Designing a Nanobody Against TrbM

A phenylalanine projects from a helix of TrbM, a protein from Betaproteobacteria, offering a binder a flat, nonpolar face. Nearby lie a short proline-glycine-glycine loop and a second helix bearing alanine and isoleucine.

The target sequence is: MHITGSIAALLLSTLAAPALAANMATCLLDKLPGTQNDVAAQAVFQVCSAEHPGGIQAVPQGDGRGMLGFKSGPECTAKKAGDTRSTAAAQIIGSACIRLYDEPNFFDKFHR

The starting nanobody is: EVQLVESGGGVVQPGGSLRLSCAASGFTSNNYYMYWYRQAAGIERELIASINSVGGTYYVDSVKGRFTISRDNSENTMYLQMNSLRAEDTGLYYCAAREIDFDSGANPLNTYWGQGTLVTVSS

The two are predicted to dock like this:
Amino acid sequence: MHITGSIAALLLSTLAAPALAANMATCLLDKLPGTQNDVAAQAVFQVCSAEHPGGIQAVPQGDGRGMLGFKSGPECTAKKAGDTRSTAAAQIIGSACIRLYDEPNFFDKFHR
Amino acid sequence: EVQLVESGGGVVQPGGSLRLSCAASGFTSNNYYMYWYRQAAGIERELIASINSVGGTYYVDSVKGRFTISRDNSENTMYLQMNSLRAEDTGLYYCAAREIDFDSGANPLNTYWGQGTLVTVSS
């Protein structure tokens, strides 16, 4: 019987699936940097939308904090938005960065 | 200027069904998500369901299996079919939309809200 323990399942998970694409915001930050025009940026957005139908609004505010992640939305944006030549992509990167890395407002249930 | 108008709210008994509609106009792109939020008395608005431009859907756990979001693109109308309604589903239901416009030079991310439609589930 091939019942692997939870540790083995976790190891397969880390090897096979980038945890960074677990939500819309992480998908966008993985794929939007480096896009050179709005056509490429739109294609990336559509790919991420197909994988994450809840969009950025379904991502809990601050979901990226507490790990090897950025300390703030602006720090994330400075790092991730510099390489794209699409203004829309840069602004979407900024929105994803704020969602993942700015501290949650504990009264802001809109973002949960 | 996107405009969203909800309708279909009303009073229904527990276990009953109700269908909400959200008529949308004014989108300038095909890249948008539409959402249903609800707000019970004394509580912040909460997301309950969404549908993206290609028909992908998302539901929070409290409504999965009971609510179905759908969209009729020919009429620019989103629907929320609510089945097996419970007292805790009572609240003001809002349609919302987030539009992504990839035209250069403008703010590409815009969020719009409807006025809300009241759903009361009472015995």
């Amino acid at each position: 019987m091939h019942i692997t323990g939870s540790i083995a399942a976790l190891l397969l998970s880390t090897l096979a699936a980038p945890a960074l694409a677990a939500n819309m915001a992480t998908c966008l930050l993985d794929k939007l940097p480096g896009t050179q025009n709005d056509v490429a940026a739109q294609a990336v957005f559509q790919v991420c939308s197909a994988e994450h139908p809840g969009g950025i609004q379904a991502v809990p505010q601050g979901d990226g904090r507490g790990m090897l992640g950025f300390k703030s939305g602006p720090e994330c944006t400075a790092k991730k938005a510099g390489d794209t030549r699409s203004t829309a992509a840069a602004q979407i990167i900024g929105s994803a960065c704020i969602r993942l890395y700015d501290e949650p407002n504990f009264f802001d249930k809109f973002h949960r | 200027e996107v405009q969203l108008v909800e309708s279909g709210g009303g009073v229904v008994q527990p276990g009953g069904s109700l269908r909400l509609s959200c008529a949308a106009s004014g989108f300038t792109s095909n890249n948008y998500y539409m959402y249903w939020y609800r707000q019970a008395a004394g509580i912040e608005r909460e997301l309950i369901a969404s549908i993206n431009s290609v028909g992908g859907t998302y539901y929070v756990d409290s409504v999965k299996g009971r609510f179905t979001i759908s969209r009729d693109n020919s009429e620019n109308t989103m629907y929320l079919q609510m089945n097996s309604l419970r007292a805790e589903d009572t609240g003001l239901y809002y349609c919302a939309a987030r539009e992504i416009d990839f035209d250069s030079g403008a703010n590409p991310l815009n969020t719009y809200w409807g006025q809300g439609t009241l759903v009361t589930v009472s015995s």

Every structure and every change in binding described here is computed, and none is measured. Numbering is sequential along each chain, without an antibody scheme. Each round is compared with the baseline, the best design so far.

1. The binder's Arg98, in CDR3, hydrogen-bonds to the target's Ser95. What comes of changing arginine 98 to glutamate? The result is a predicted gain, and Glu98 enters the baseline. It bonds to the target's Gln57 instead, probably because a carboxylate is a good acceptor for a glutamine's amide hydrogens.

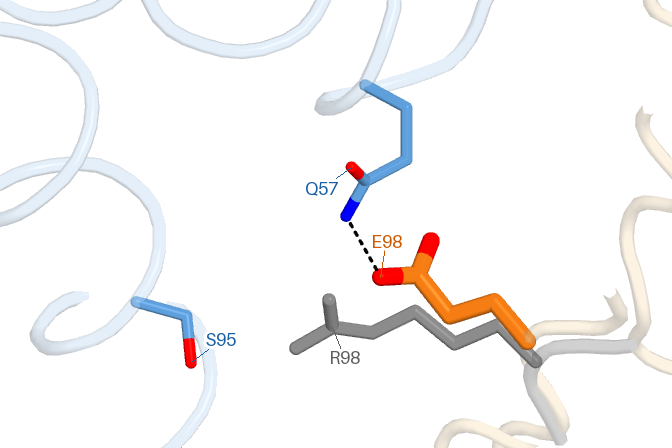
Arginine 98 to glutamate, with the old side chain gray, the new one orange, and the target's Gln57 and Ser95 blue. Each close-up shows one of several predicted models, with close polar atoms joined by dashes; the description keeps to bonds found in a majority of the models.

2. The binder's Tyr35 in CDR1 and Glu98 both meet the target's Gln57, while Gly105 in CDR3 grazes the target's Thr87. What if we change tyrosine 35 to glycine, glutamate 98 to aspartate and glycine 105 to isoleucine? The variant badly underperforms in silico. No reliable bound arrangement emerges. Removing a ring and shortening the acid may leave Gln57 unsupported, but the three effects cannot be separated.

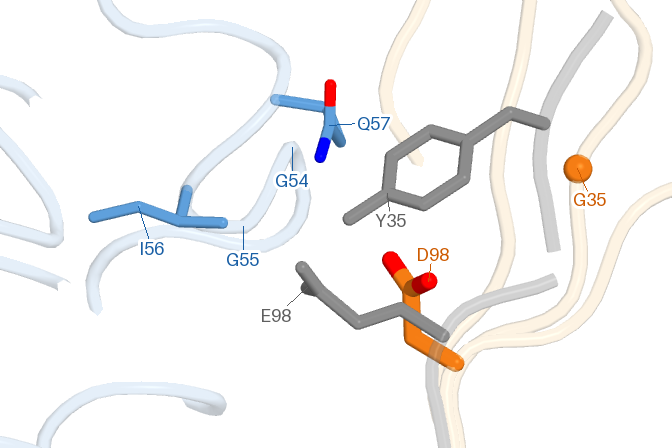
Tyrosine 35 to glycine and glutamate 98 to aspartate, beside the target's Gly54 through Gln57.

3. How about proline 108 to leucine, where CDR3 rests against the target's Ala88 and Gln91? Predicted binding is about the same, and the baseline stands. Leucine keeps Gln91 while the binder's Asn107 takes over Ala88, which may even out the exchange.

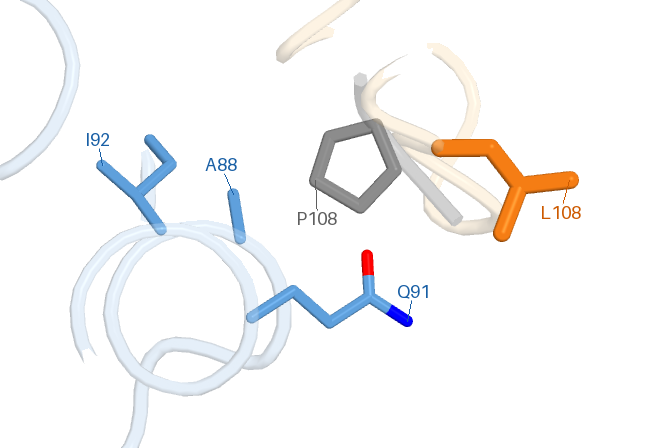
Proline 108 to leucine, near the target's Ala88, Gln91 and Ile92.

4. In CDR3, Glu98 bonds to the target's Gln57, the backbone of Ala106 bonds to the target's Gln91, and Leu109 skims the target's Ser95. What follows from glutamate 98 to leucine, alanine 106 to glycine and leucine 109 to phenylalanine? Together they bring a predicted loss. The new ring reaches the target's Phe45 and Ile92, but both hydrogen bonds vanish, and the binder's Tyr33 and Phe102 lose some contacts. The added nonpolar packing apparently cannot repay this.

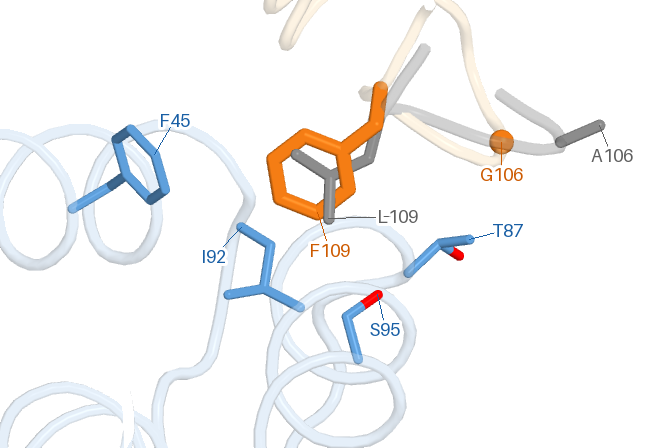
Leucine 109 to phenylalanine and alanine 106 to glycine, with the target's Phe45, Thr87, Ile92 and Ser95.

5. Ser50 in CDR2 hydrogen-bonds to the backbone of the target's Pro53. How does serine 50 to asparagine fare? It produces a large predicted loss. Asparagine bonds to the target's backbone at both Pro53 and Gly54, yet the binder's Tyr33 loses its hold on those residues and on the target's His52. The longer side chain seems to win its contacts at a neighbor's expense.

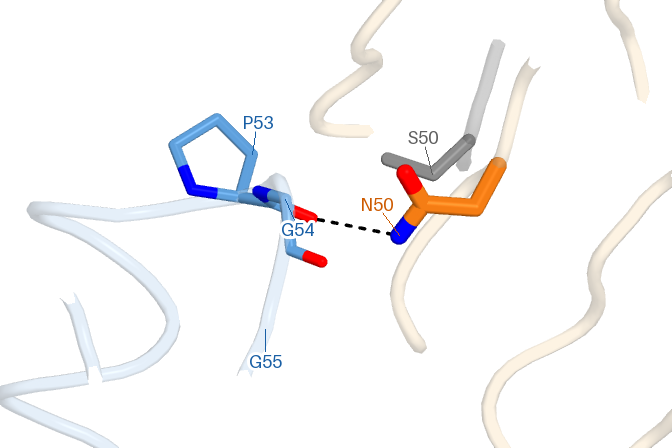
Serine 50 to asparagine, beside the target's Pro53, Gly54 and Gly55.

6. Tyr33 in CDR1 lies against the target's Phe45, Ser49 and Pro53 through Gly55, and bonds to its His52 backbone. The binder's Val54 (CDR2) and Asp103 (CDR3) make no lasting contact. What do tyrosine 33 to phenylalanine, valine 54 to glycine and aspartate 103 to asparagine do? This variant outperforms the baseline in silico, and all three replacements carry forward. Phe33 keeps the packing without the hydrogen bond, suggesting that the hydroxyl is dispensable. The other two still form no stable contact, so the source of the gain is unclear.

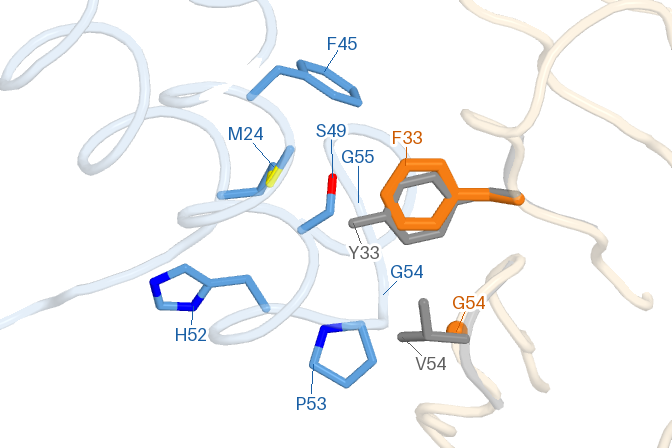
Tyrosine 33 to phenylalanine and valine 54 to glycine, with the target's Phe45, Ser49 and His52 through Gly55.

7. With the binder's Glu98 bonded to the target's Gln57, what should we expect from glutamate 98 to lysine? The predicted loss is large, and the complex cannot be modelled with confidence. Lysine reverses the charge and cannot accept a hydrogen bond, which may matter, although the starting design accommodates a positive arginine here.

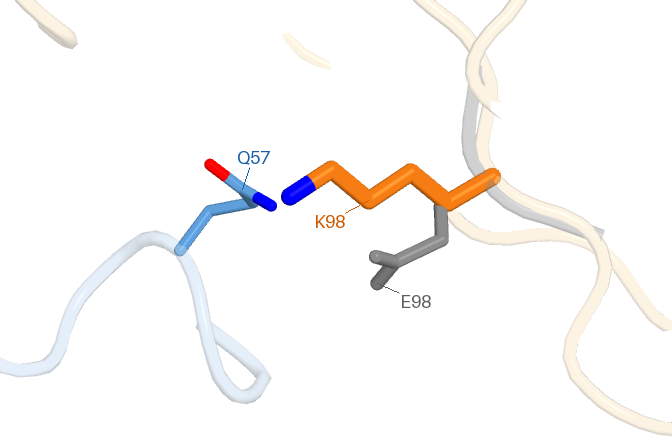
Glutamate 98 to lysine, laid onto the earlier design's pose beside the target's Gln57.

8. Phe102 in CDR3 nestles among the target's Ala41, Gln42, Phe45, Ala88 and Ile92. What does one added hydroxyl do, in phenylalanine 102 to tyrosine? In silico, it underperforms by a wide margin. Of those partners, only Gln42 and Ala88 remain. This largely nonpolar pocket probably offers too little room, or too little compensation for burying a polar group.

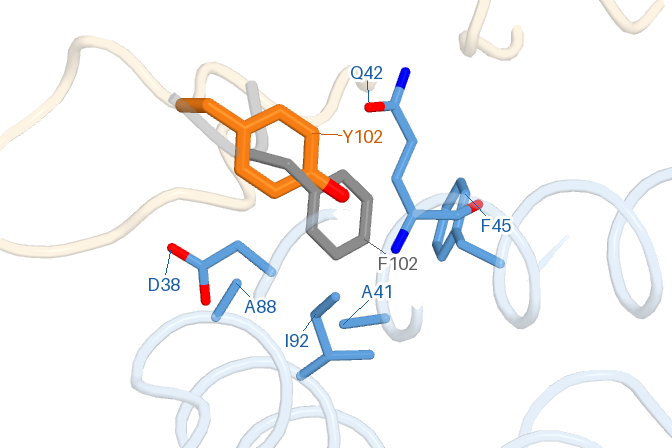
Phenylalanine 102 to tyrosine, among the target's Ala41, Gln42, Phe45, Ala88 and Ile92.

9. What about serine 50 to histidine, where the binder bonds to the backbone of the target's Pro53? A large predicted loss follows, with no trustworthy placement of the nanobody. Taken with asparagine, this suggests that the space beside the target's loop suits a small side chain.

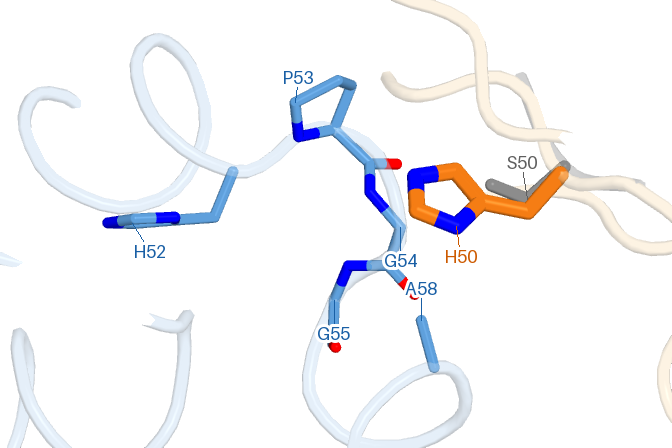
Serine 50 to histidine, laid onto the earlier design's pose near the target's His52 through Gly55 and Ala58.

10. In CDR2, Gly56 and Thr57 brush the target's Pro53, and Tyr58 covers the target's Gly54 and Ala58. Where do glycine 56 to alanine, threonine 57 to tryptophan and tyrosine 58 to phenylalanine lead? They lead to a predicted loss. Ala56 and Phe58 add packing against Pro53, Trp57 stays marginal, and the binder's framework Leu47 parts from the target's Gln57. That separation may contribute, but no single replacement can be blamed.

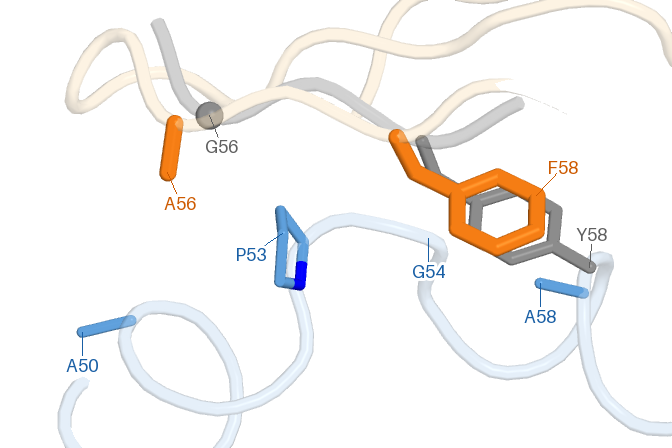
Tyrosine 58 to phenylalanine and glycine 56 to alanine, with the target's Ala50, Pro53, Gly54 and Ala58.

11. And tyrosine 58 to tryptophan alone, over the target's Gly54 and Ala58? The prediction is essentially unchanged, so tyrosine stays. Tryptophan covers the same residues, and its extra surface seems to find nothing more to hold.

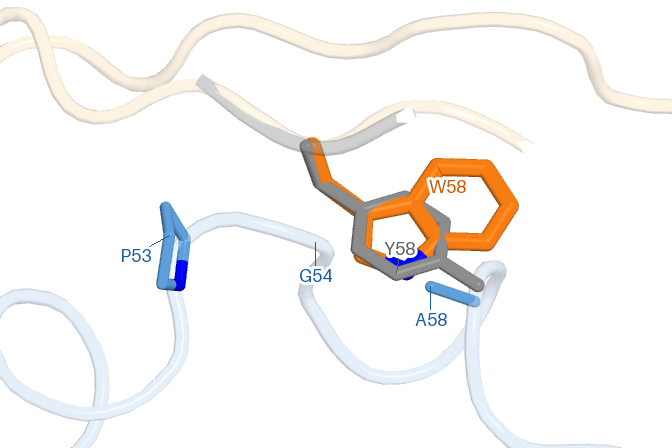
Tyrosine 58 to tryptophan, near the target's Pro53, Gly54 and Ala58.

12. The binder's Phe33 spans the target's Phe45, Ser49 and loop, the binder's Gly54 has no regular partner, and its Glu98 bonds to the target's Gln57. What happens with phenylalanine 33 to tyrosine, glycine 54 to threonine and glutamate 98 to leucine? The design underperforms severely in silico. Tyr33 engages only Ser49. Gln57 gains a hydrogen bond with the binder's Tyr35 but loses those with position 98 and the framework's Tyr37. Both patches plausibly share in the cost.

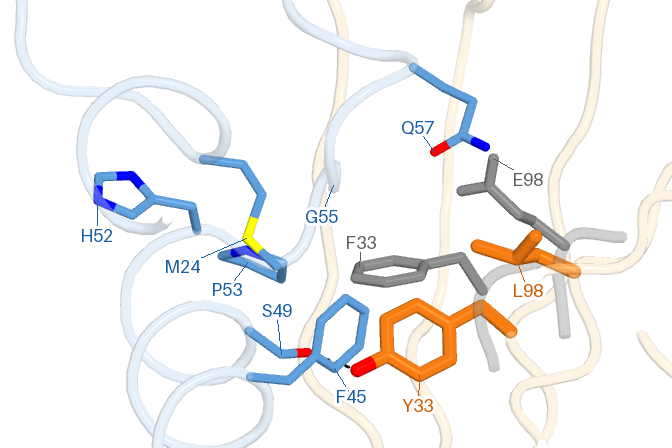
Phenylalanine 33 to tyrosine and glutamate 98 to leucine, with the target's Phe45, Ser49, His52, Pro53 and Gln57.

13. Suppose phenylalanine 33 to tyrosine and glutamate 98 to leucine, starting from those same contacts, come instead with alanine 106 to glycine, at the edge of the target's Gln91? This gives a predicted loss, though a milder one. Again Tyr33 holds only the target's Ser49, and Leu98 finds no lasting partner. The recurrence points toward the shared replacements without separating them.

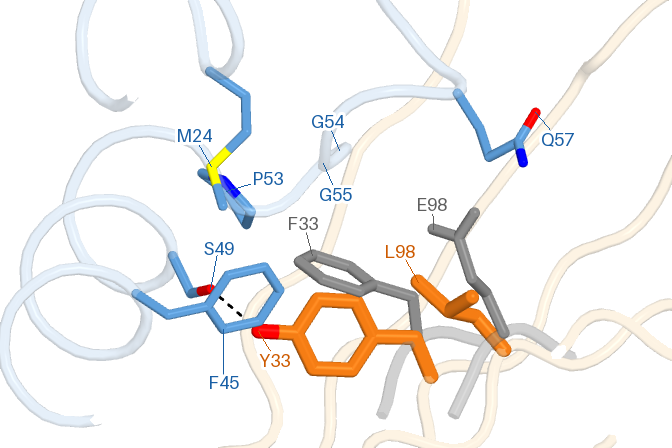
Phenylalanine 33 to tyrosine and glutamate 98 to leucine, near the target's Phe45, Ser49, Pro53 through Gly55 and Gln57.

14. Asn52 in CDR2 bonds to the target's Ser49 backbone and touches its Pro53. The binder's Phe102 fills the pocket by the target's Phe45, and its Pro108 meets the target's Ala88 and Gln91. How do asparagine 52 to methionine, phenylalanine 102 to isoleucine and proline 108 to phenylalanine compare? They underperform in silico. Met52 and Phe108 spread their contacts wider, but the bond to Ser49 goes, and Ile102 shifts toward the target's Asp38, Val39 and Gln42. Vacating the pocket may outweigh the additions.

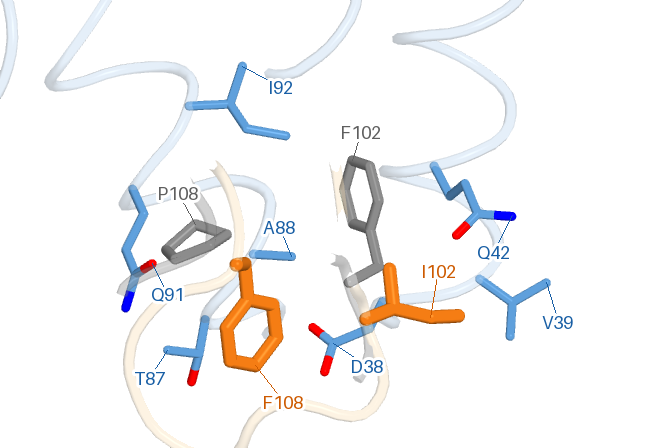
Phenylalanine 102 to isoleucine and proline 108 to phenylalanine, with the target's Asp38, Val39, Gln42, Ala88 and Gln91.

15. What does phenylalanine 102 to threonine do by itself, in the pocket lined by the target's Ala41, Phe45 and Ile92? It yields a predicted loss. Threonine touches only the target's Asp38 and Ala88, and is probably too small and polar to stand in for the ring, despite new contacts from the binder's Asn31 and Ile100.

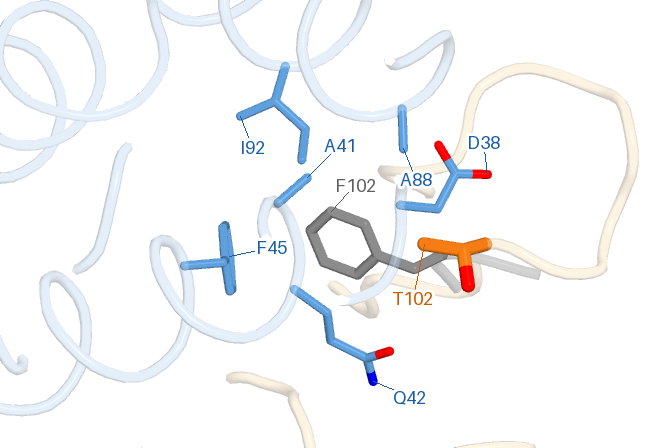
Phenylalanine 102 to threonine, among the target's Asp38, Ala41, Phe45, Ala88 and Ile92.

16. The binder's Tyr35 leans on the target's Gln57, its Thr57 just reaches the target's Pro53, and its Pro108 sits on the target's Ala88 and Gln91. What results from tyrosine 35 to asparagine, threonine 57 to tryptophan and proline 108 to leucine? We see a large predicted loss. Leu108 adds the target's Ile92 and Trp57 remains peripheral, but Asn35 loses touch with the target. Since Leu108 alone is neutral in round 3, the missing Tyr35 ring is a reasonable suspect, though Trp57 is not cleared.

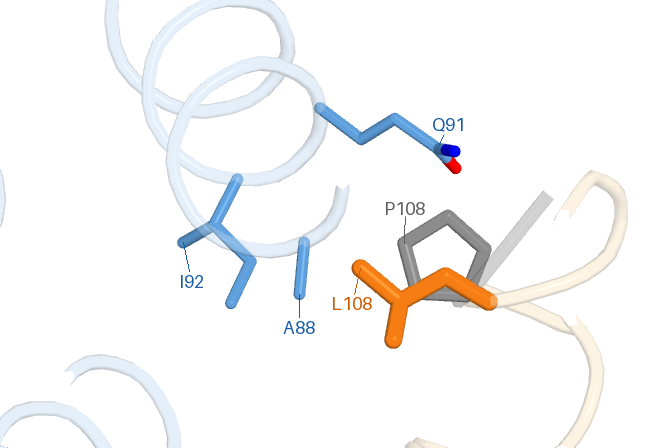
Proline 108 to leucine, beside the target's Ala88, Gln91 and Ile92.

17. How much does threonine 57 to methionine matter, where CDR2 grazes the target's Pro53? Predicted binding stays level, and threonine is kept. Methionine makes the same glancing contact, as one might expect at the rim of an interface.

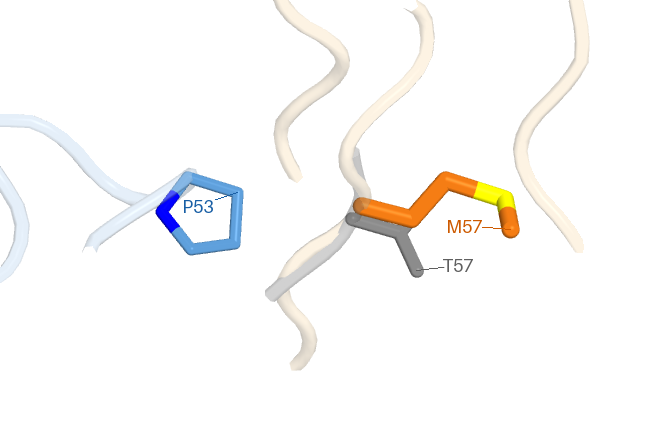
Threonine 57 to methionine, near the target's Pro53.

18. Ala106 in CDR3 lightly touches the target's Gln91. What is the effect of alanine 106 to serine? It is roughly a tie in silico, and the baseline holds. Serine forms no persistent contact, so its hydroxyl probably faces water.

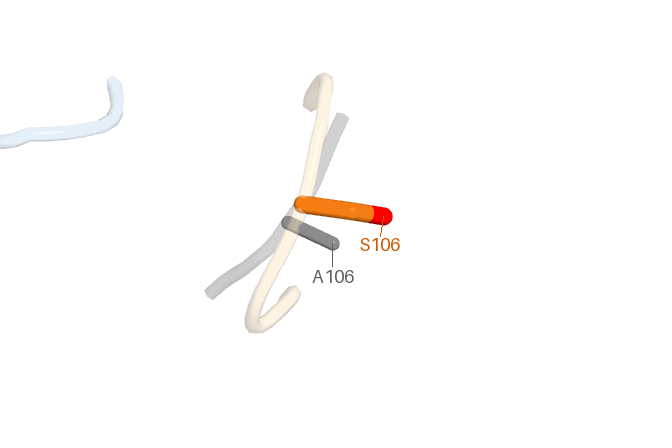
Alanine 106 to serine, with no target residue close enough to be drawn.

The best design overall comes from round 6 and carries arginine 98 to glutamate, tyrosine 33 to phenylalanine, valine 54 to glycine and aspartate 103 to asparagine. It shows a large predicted gain over the start, with an interface modelled at moderate confidence.

Its sequence is: EVQLVESGGGVVQPGGSLRLSCAASGFTSNNYFMYWYRQAAGIERELIASINSGGGTYYVDSVKGRFTISRDNSENTMYLQMNSLRAEDTGLYYCAAEEIDFNSGANPLNTYWGQGTLVTVSS

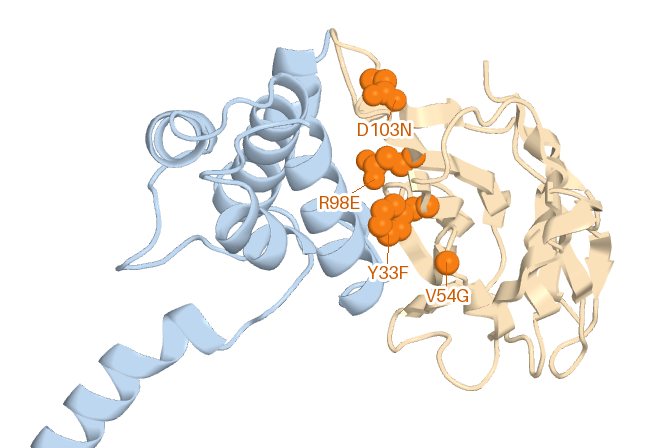
The whole final complex, with the target pale blue, the binder pale orange and side chains that differ from the start as orange spheres.

What, then, does TrbM want from a binder? The predictions favor phenylalanine at binder position 102, in the nonpolar pocket beside the target's Phe45, and glutamate at 98, bonding to the target's Gln57. They favor a small serine at 50 against the target's loop backbone. On the less direct evidence of combined replacements, they also favor phenylalanine at 33 and tyrosine at 35. Binder positions 57, 58, 106 and 108 each tolerate a single replacement without benefit. The choices to avoid are a hydroxyl-bearing ring or a smaller side chain at 102, bulk at 50, lysine and probably leucine at 98, and new contacts that displace the rings already in place.